Side-chain replacements in a nanobody designed against a Bacteroidota ribonuclease P protein

The target was the ribonuclease P protein component from Bacteroidota.

Target sequence: MSFSYPKKEKLKSQKLIEKLFSEGKSIGAYPLRIVYLKSNFEDDTRFKTGVSVSKRNFKNAVDRNHIKRLLREAYRLNKAVYFNNILSSYALMILYIGKDGTDFESINTKMKDLLDAFSKKVSETK

Starting nanobody, numbered sequentially rather than by an antibody scheme: QVQLQESGGGLVQAGGSLRLSCAKSGRTLSRYTVGWFRQAPGKEREFVAAIYARNGSTNYADSVKGRFTILRDKGMNTAYLQMNSLEPEDTAVYYCAAQRINIADMSFDEFWGQGTQVTVSS

Folding the sequences together gives this model.
């Protein structure tokens, strides 16, 4: 089971990010939301994932970057457990929609809930 | 404090047309990707159409291609969904959403409308 989050799995394409935000479906586990769009990638990558934090709720870039690091760490530690039965490829954006500061334990708990819900939803609809 | 306001919904006969509007109070939508979504009773909310902020490209769900057109008024802060050749299956609550992602710092803004009912009778 891999805990890595390599560059090829990071969502960086501006065009794909914009498409994801306009067409993607979402599932919430407050204070987290995942936006997802079924995609095809040229390499063997099955998931390209980004993280984002509300600028309205966190005006300070340092605070947003701190939360983004927590999101990335929780995602990295949990993705393999929840993605093993997903057959299709997806572009993903994990959003922090909470209004208050947070810590790793809180985010990690909700990341498990979020990724479990995502996995169940997309495995049902093949 | 008003985020997005939809208008133009209502009752129409099959084969008819409606134009939905989506406006953001006090600001333009020119820098936002605008999407329309709909939710029929007992179904999940589904994508209908989008117009992308940066290049103005559009995308449509297969079920509405050729019948619906998404437009943006460059001089005003309004997006439209022109719906032609309406079918009873188009009956739903229609929501607009405006989203902006800043890739340089990976922050986002997001606004949704309250929804407007579209009912298409036989």
């Amino acid at each position: 089971m891999s805990f890595s989050y390599p560059k090829k799995e990071k969502l960086k394409s501006q065009k794909l990010i914009e498409k994801l935000f306009s067409e993607g479906k979402s599932i919430g586990a407050y204070p987290l939301r995942i936006v997802y769009l079924k995609s095809n990638f040229e390499d063997d990558t099955r998931f390209k994932t980004g993280v984002s934090v509300s600028k309205r709720n966190f005006k300070n870039a340092v605070d947003r970057n701190h939360i983004k690091r927590l999101l990335r760490e929780a995602y990295r530690l949990n993705k393999a457990v929840y993605f093993n039965n997903i057959l299709s490829s997806y572009a993903l954006m994990i959003l922090y929609i909470g209004k208050d500061g947070t810590d790793f334990e809180s985010i990690n708990t909700k990341m498990k809930d979020l990724l479990d819900a995502f996995s169940k939803k997309v495995s049902e609809t093949k | 404090q008003v985020q997005l306001q939809e208008s133009g919904g209502g009752l129409v006969q099959a084969g008819g047309s409606l134009r939905l509007s989506c406006a953001k109070s006090g600001r333009t939508l020119s820098r936002y990707t605008v999407g329309w979504f709909r939710q029929a009773p007992g179904k999940e909310r589904e994508f209908v159409a989008a117009i992308y902020a940066r290049n103005g490209s559009t995308n449509y769900a297969d079920s509405v291609k050729g019948r619906f057109t998404i437009l943006r008024d460059k001089g005003m802060n309004t997006a439209y969904l022109q719906m032609n050749s309406l079918e009873p299956e188009d009956t739903a609550v229609y929501y607009c959403a405006a989203q902006r992602i800043n890739i340089a710092d990976m922050s986002f803004d997001e606004f949704w409308g309250q929804g407007t009912q579209v009912t298409v009778s036989s």

All structures and effects described here were computed predictions, and none was measured.

In round 1, introducing Gln99Phe into CDR3 raised predicted binding. Glutamine had lain against target Phe21 and hydrogen bonded to its backbone. Phenylalanine gave up that bond but packed against both Phe21 and Ser22, suggesting that an aromatic ring suited this helix surface better than an amide. The variant became the template, the best design so far and the basis for further replacements.

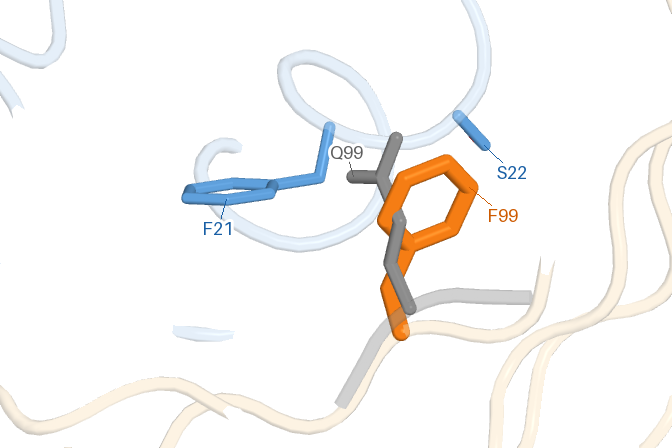
Gln99Phe beside target Phe21 and Ser22, with the old side chain gray, the new one orange and target residues blue. Each close-up shows one of several predicted models, with close polar atoms joined by dashes; only those that persist from model to model count as bonds in the text.

Given Ala50Ile in CDR2 and Phe111Arg in CDR3 in round 2, the binder was expected to bind far worse. Alanine had grazed target Ser22, whereas isoleucine found no stable partner. Phe111 had rested on target Arg56, so arginine put two positive charges close together, a plausible source of repulsion. The binder's framework also lost contacts with target Ser22, Glu23 and Lys121. The template was kept.

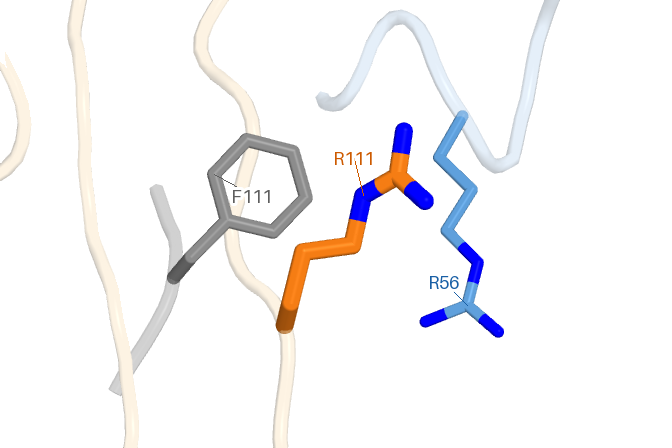
Phe111Arg beside target Arg56.

For predicted binding, Ser107Arg in CDR3, tested in round 3, was very harmful and was discarded. Serine had fitted against target Lys55 and Arg64. The variant could not be placed reliably on the target, so its contacts were unknown, but a long, positive side chain probably suited this positive site poorly.

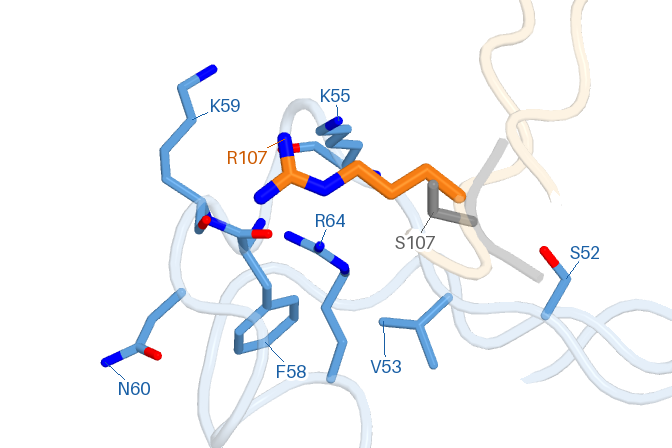
Ser107Arg laid onto the template's pose, near target Val53, Lys55 and Arg64.

When Ile103Gln and Glu110Lys were made in CDR3 in round 4, predicted binding went down. Glutamine retained isoleucine's packing against target Gln14 and Ile17, though with a more polar side chain. Lysine forfeited the glutamate's salt bridge to target Arg33 and only brushed Phe21 and Arg56. The charge reversal was a likely cost, although it was not tested alone. Neither replacement was retained.

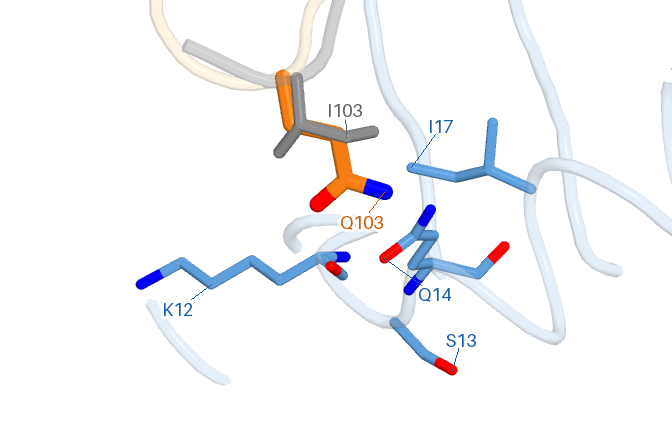
Ile103Gln beside target Gln14 and Ile17.

Round 5 paired Phe99Leu with Ser107Pro, which greatly weakened the modelled interaction and left the template unchanged. No dependable binding arrangement emerged. Leucine removed the ring that had covered target Phe21 and Ser22, while proline, which restricts the backbone and lacks an amide hydrogen, may have distorted CDR3 beside target Lys55 and Arg64.

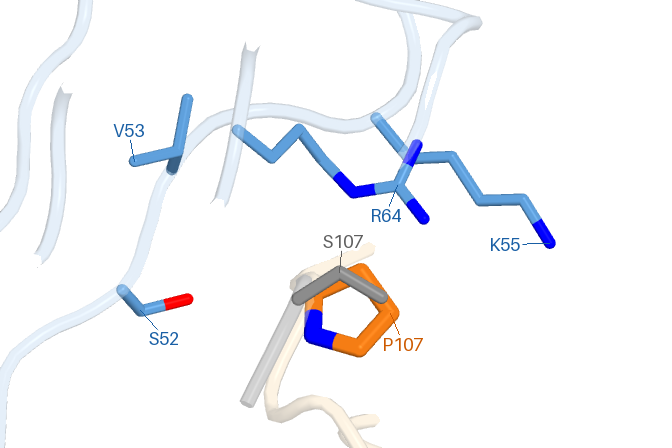
Ser107Pro near target Ser52, Val53, Lys55 and Arg64.

Engineered into the template's CDR2 in round 6, Arg54Tyr and Asn55Asp tightened predicted binding. Tyrosine preserved arginine's packing on target Gln14 and Lys15, and a hydrogen bond from its backbone to target Glu18 replaced the salt bridge. Binder Thr33 and the Ala53 backbone also gained hydrogen bonds to Glu18. Asn55 had lacked a consistent contact, and aspartate just reached target Lys15. The added bonds and more negative loop may both have helped. This variant became the template.

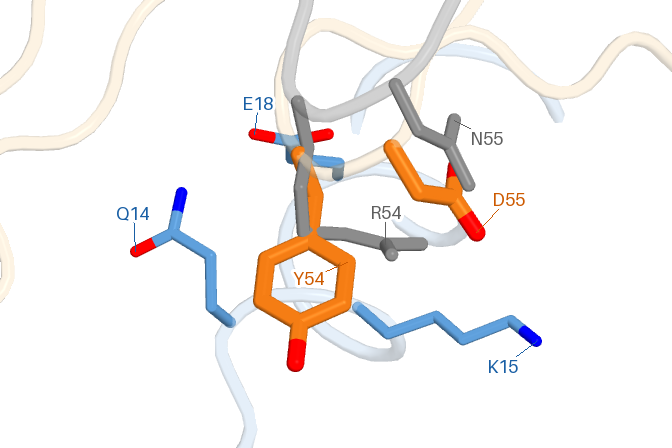
Arg54Tyr and Asn55Asp beside target Gln14, Lys15 and Glu18.

In round 7, introducing Ser107Arg with Phe108Gln in CDR3 sharply lowered predicted binding, and both were dropped. Phe108 had packed against target Phe21, Leu95 and the strand from Ser52 to Ser54, with backbone hydrogen bonds to Val53 and Lys55. The variant's position on the target was uncertain. Because Ser107Arg had done similar damage alone, the effect of glutamine could not be judged.

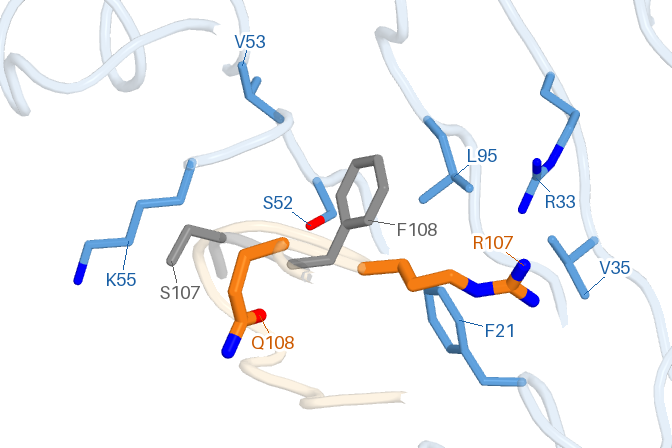
Phe108Gln and Ser107Arg laid onto the template's pose, near target Phe21, Val53, Lys55 and Leu95.

With Tyr52Arg in CDR2 and Met106Asp in CDR3, the round 8 binder was predicted to bind worse. Arginine turned tyrosine's hydrogen bond with target Glu23 into a salt bridge. Aspartate kept methionine's backbone bonds and formed salt bridges with target Lys12, Lys68 and Arg72, but lost the packing on Met93. Binder Phe37 and Phe99 also left target Ser22. The new charge pairs may not have repaid the lost packing and the cost of shedding water. The template stood.

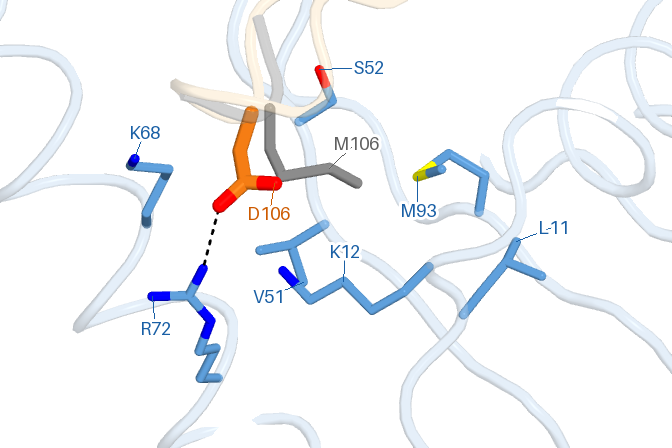
Met106Asp among target Lys12, Lys68, Arg72 and Met93.

For predicted binding, the round 9 combination of Asn102Asp and Asp109Glu in CDR3 was beneficial. Asn102 had only skimmed target Lys55, whereas aspartate formed a salt bridge with it. Position 109 stayed peripheral, retaining a light touch on Lys55 and losing one on Arg56. Binder Asp105 gained a salt bridge to target Lys68. Extra negative charge apparently suited this basic surface, and both replacements entered the template.

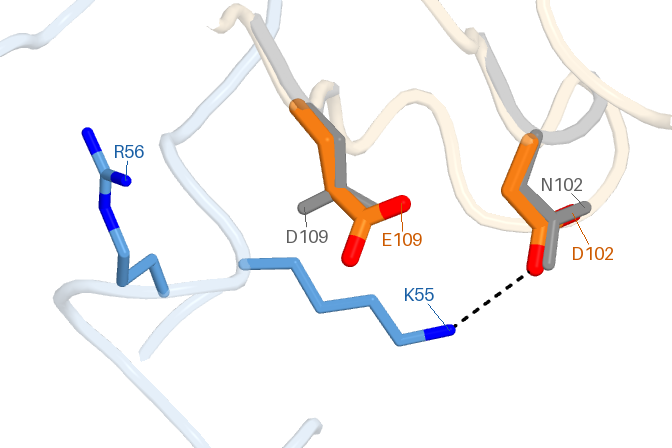
Asn102Asp and Asp109Glu near target Lys55 and Arg56.

When Tyr52Ile and Ala53Ser were made in CDR2 in round 10, predicted binding fell steeply. Isoleucine packed against target Glu18 and Ser22 but lost tyrosine's contact with Lys19 and, lacking a hydroxyl, its hydrogen bond to Glu23. Serine did not maintain alanine's backbone bond to Glu18. Binder Phe37, Phe47 and Phe99 also lost packing, suggesting a wider disturbance along the helix. The pair was set aside.

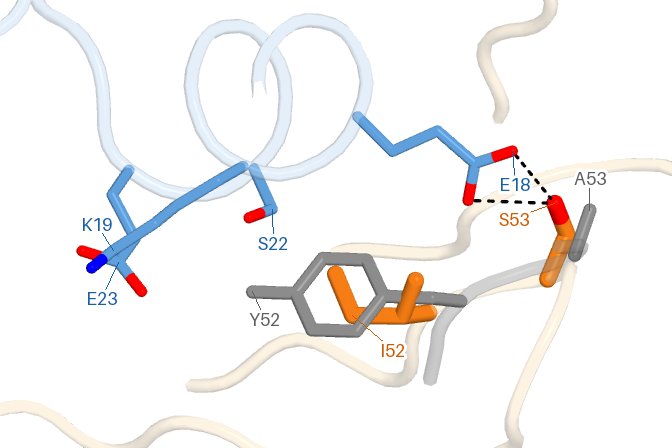
Tyr52Ile and Ala53Ser beside target Glu18, Lys19, Ser22 and Glu23.

Round 11 combined Phe99Leu and Ile103Val, which substantially weakened the computed interaction and were not adopted. Leucine still touched target Phe21 but no longer Ser22, which binder Phe37 also left. Valine kept isoleucine's partners, target Gln14 and Ile17. Both side chains were smaller and may have filled the interface less well, but the contacts did not fully explain so large a loss.

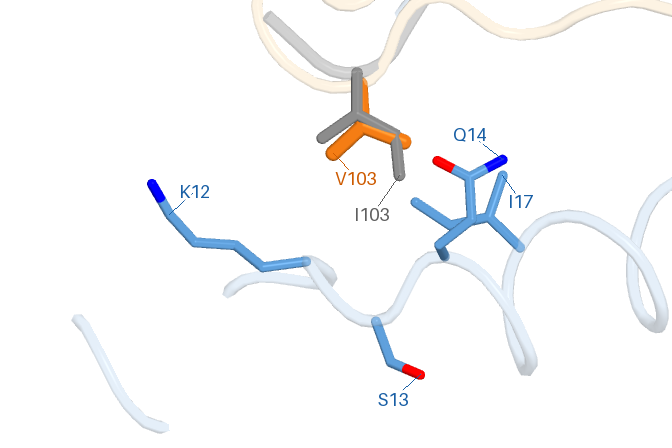
Ile103Val beside target Gln14 and Ile17.

Engineered into the template in round 12, Asn59Val in CDR2 and Phe108Val loosened predicted binding. Val59 lay against target Glu23 without asparagine's hydrogen bond. Val108 retained only the contact with target Phe21, losing Leu95 and both the packing and backbone bonds along the strand. Valine was probably too short to bridge helix and strand. The template was retained.

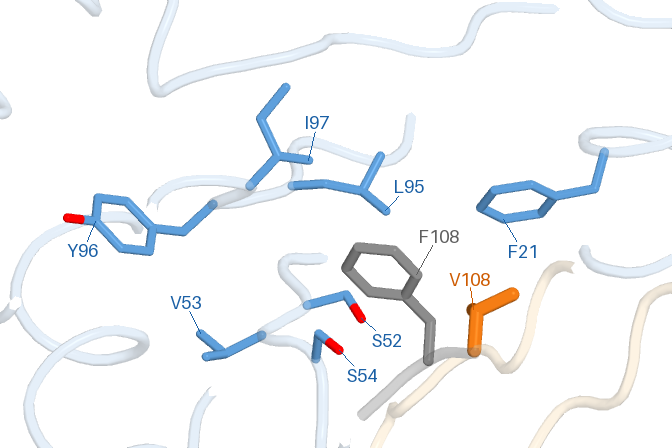
Phe108Val near target Phe21, Ser52, Val53, Ser54 and Leu95.

In round 13, introducing Tyr52Ile with Met106Arg lowered predicted binding considerably, so neither was kept. Isoleucine again lost target Lys19 and Glu23. Arginine preserved the backbone bonds to the strand and hydrogen bonded to the backbone of target Leu11, but traded packing on Met93 for contact with the like-charged Lys68. Binder Asp102 also lost its salt bridge to target Lys55. Either replacement could have contributed.

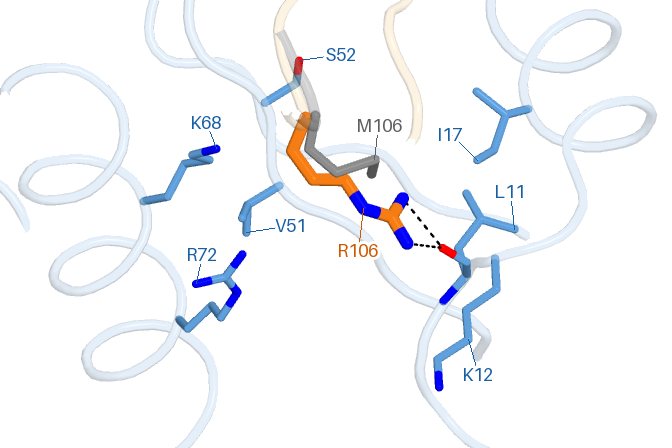
Met106Arg near target Leu11, Lys12, Lys68 and Arg72.

Given Phe99Trp and Phe108Leu in round 14, the binder was expected to bind much worse, and no credible complex was obtained. Both original rings had packed on target Phe21. Tryptophan may have been too bulky and leucine an inadequate substitute against the strand, but no contacts were available to confirm either idea. The template was unchanged.

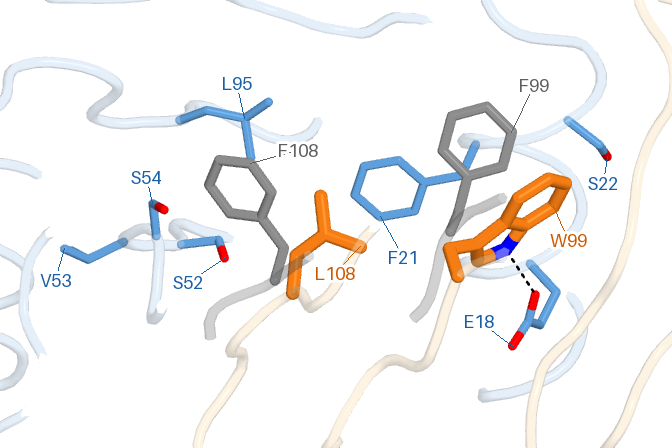
Phe99Trp and Phe108Leu near target Phe21, Ser22, Val53 and Leu95.

For predicted binding, Ala53Thr with Phe99Leu in round 15 was harmful, and the pair was rejected. Threonine kept alanine's backbone bond to target Glu18 and added another through its hydroxyl. Leucine again reached target Phe21 but not Ser22. Every variant carrying Leu99 had fared worse, consistent with a preference for phenylalanine, although leucine was never tested alone.

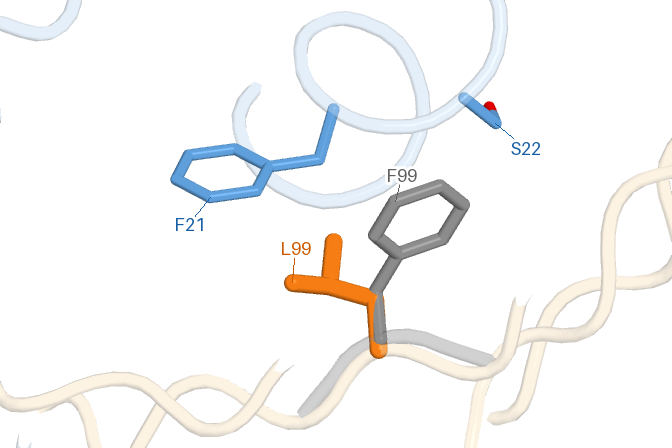
Phe99Leu beside target Phe21 and Ser22.

The best design was the round 9 template, carrying Arg54Tyr, Asn55Asp, Gln99Phe, Asn102Asp and Asp109Glu. It was predicted to bind far better than the starting nanobody, with moderate confidence in the modelled interface.

Final sequence: QVQLQESGGGLVQAGGSLRLSCAKSGRTLSRYTVGWFRQAPGKEREFVAAIYAYDGSTNYADSVKGRFTILRDKGMNTAYLQMNSLEPEDTAVYYCAAFRIDIADMSFEEFWGQGTQVTVSS

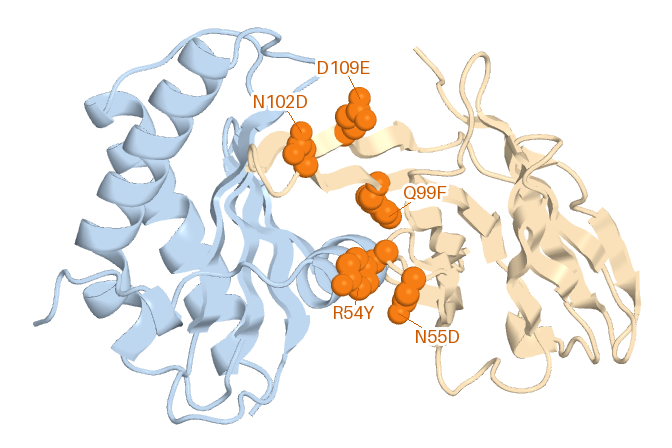
The final complex, with the target pale blue, the binder pale orange and side chains that differ from the start as orange spheres.

Overall, the predictions favored a hydrophobic CDR3 center, with phenylalanines at binder positions 99 and 108 against target Phe21, isoleucines at 101 and 103 against Ile17, and methionine at 106 against Met93. The backbones of binder residues 106 and 108 paired with the target strand, with a small serine between them. Around this center, the preferred design set acidic binder residues against basic target residues: Asp102 with Lys55, Asp105 with Arg64 and Lys68, and Glu110 with Arg33. Along the target helix, it used hydrogen bonds from binder Tyr52 and Asn59 to Glu23, and from Thr33 and the backbones of 53 and 54 to Glu18.

The clearest thing to avoid was arginine at binder position 107. On the weaker evidence of paired replacements, the predictions also disfavored positive charge at 110 or 111, either charge at 106, and giving up Tyr52, Phe99 or Phe108, even when new polar contacts appeared.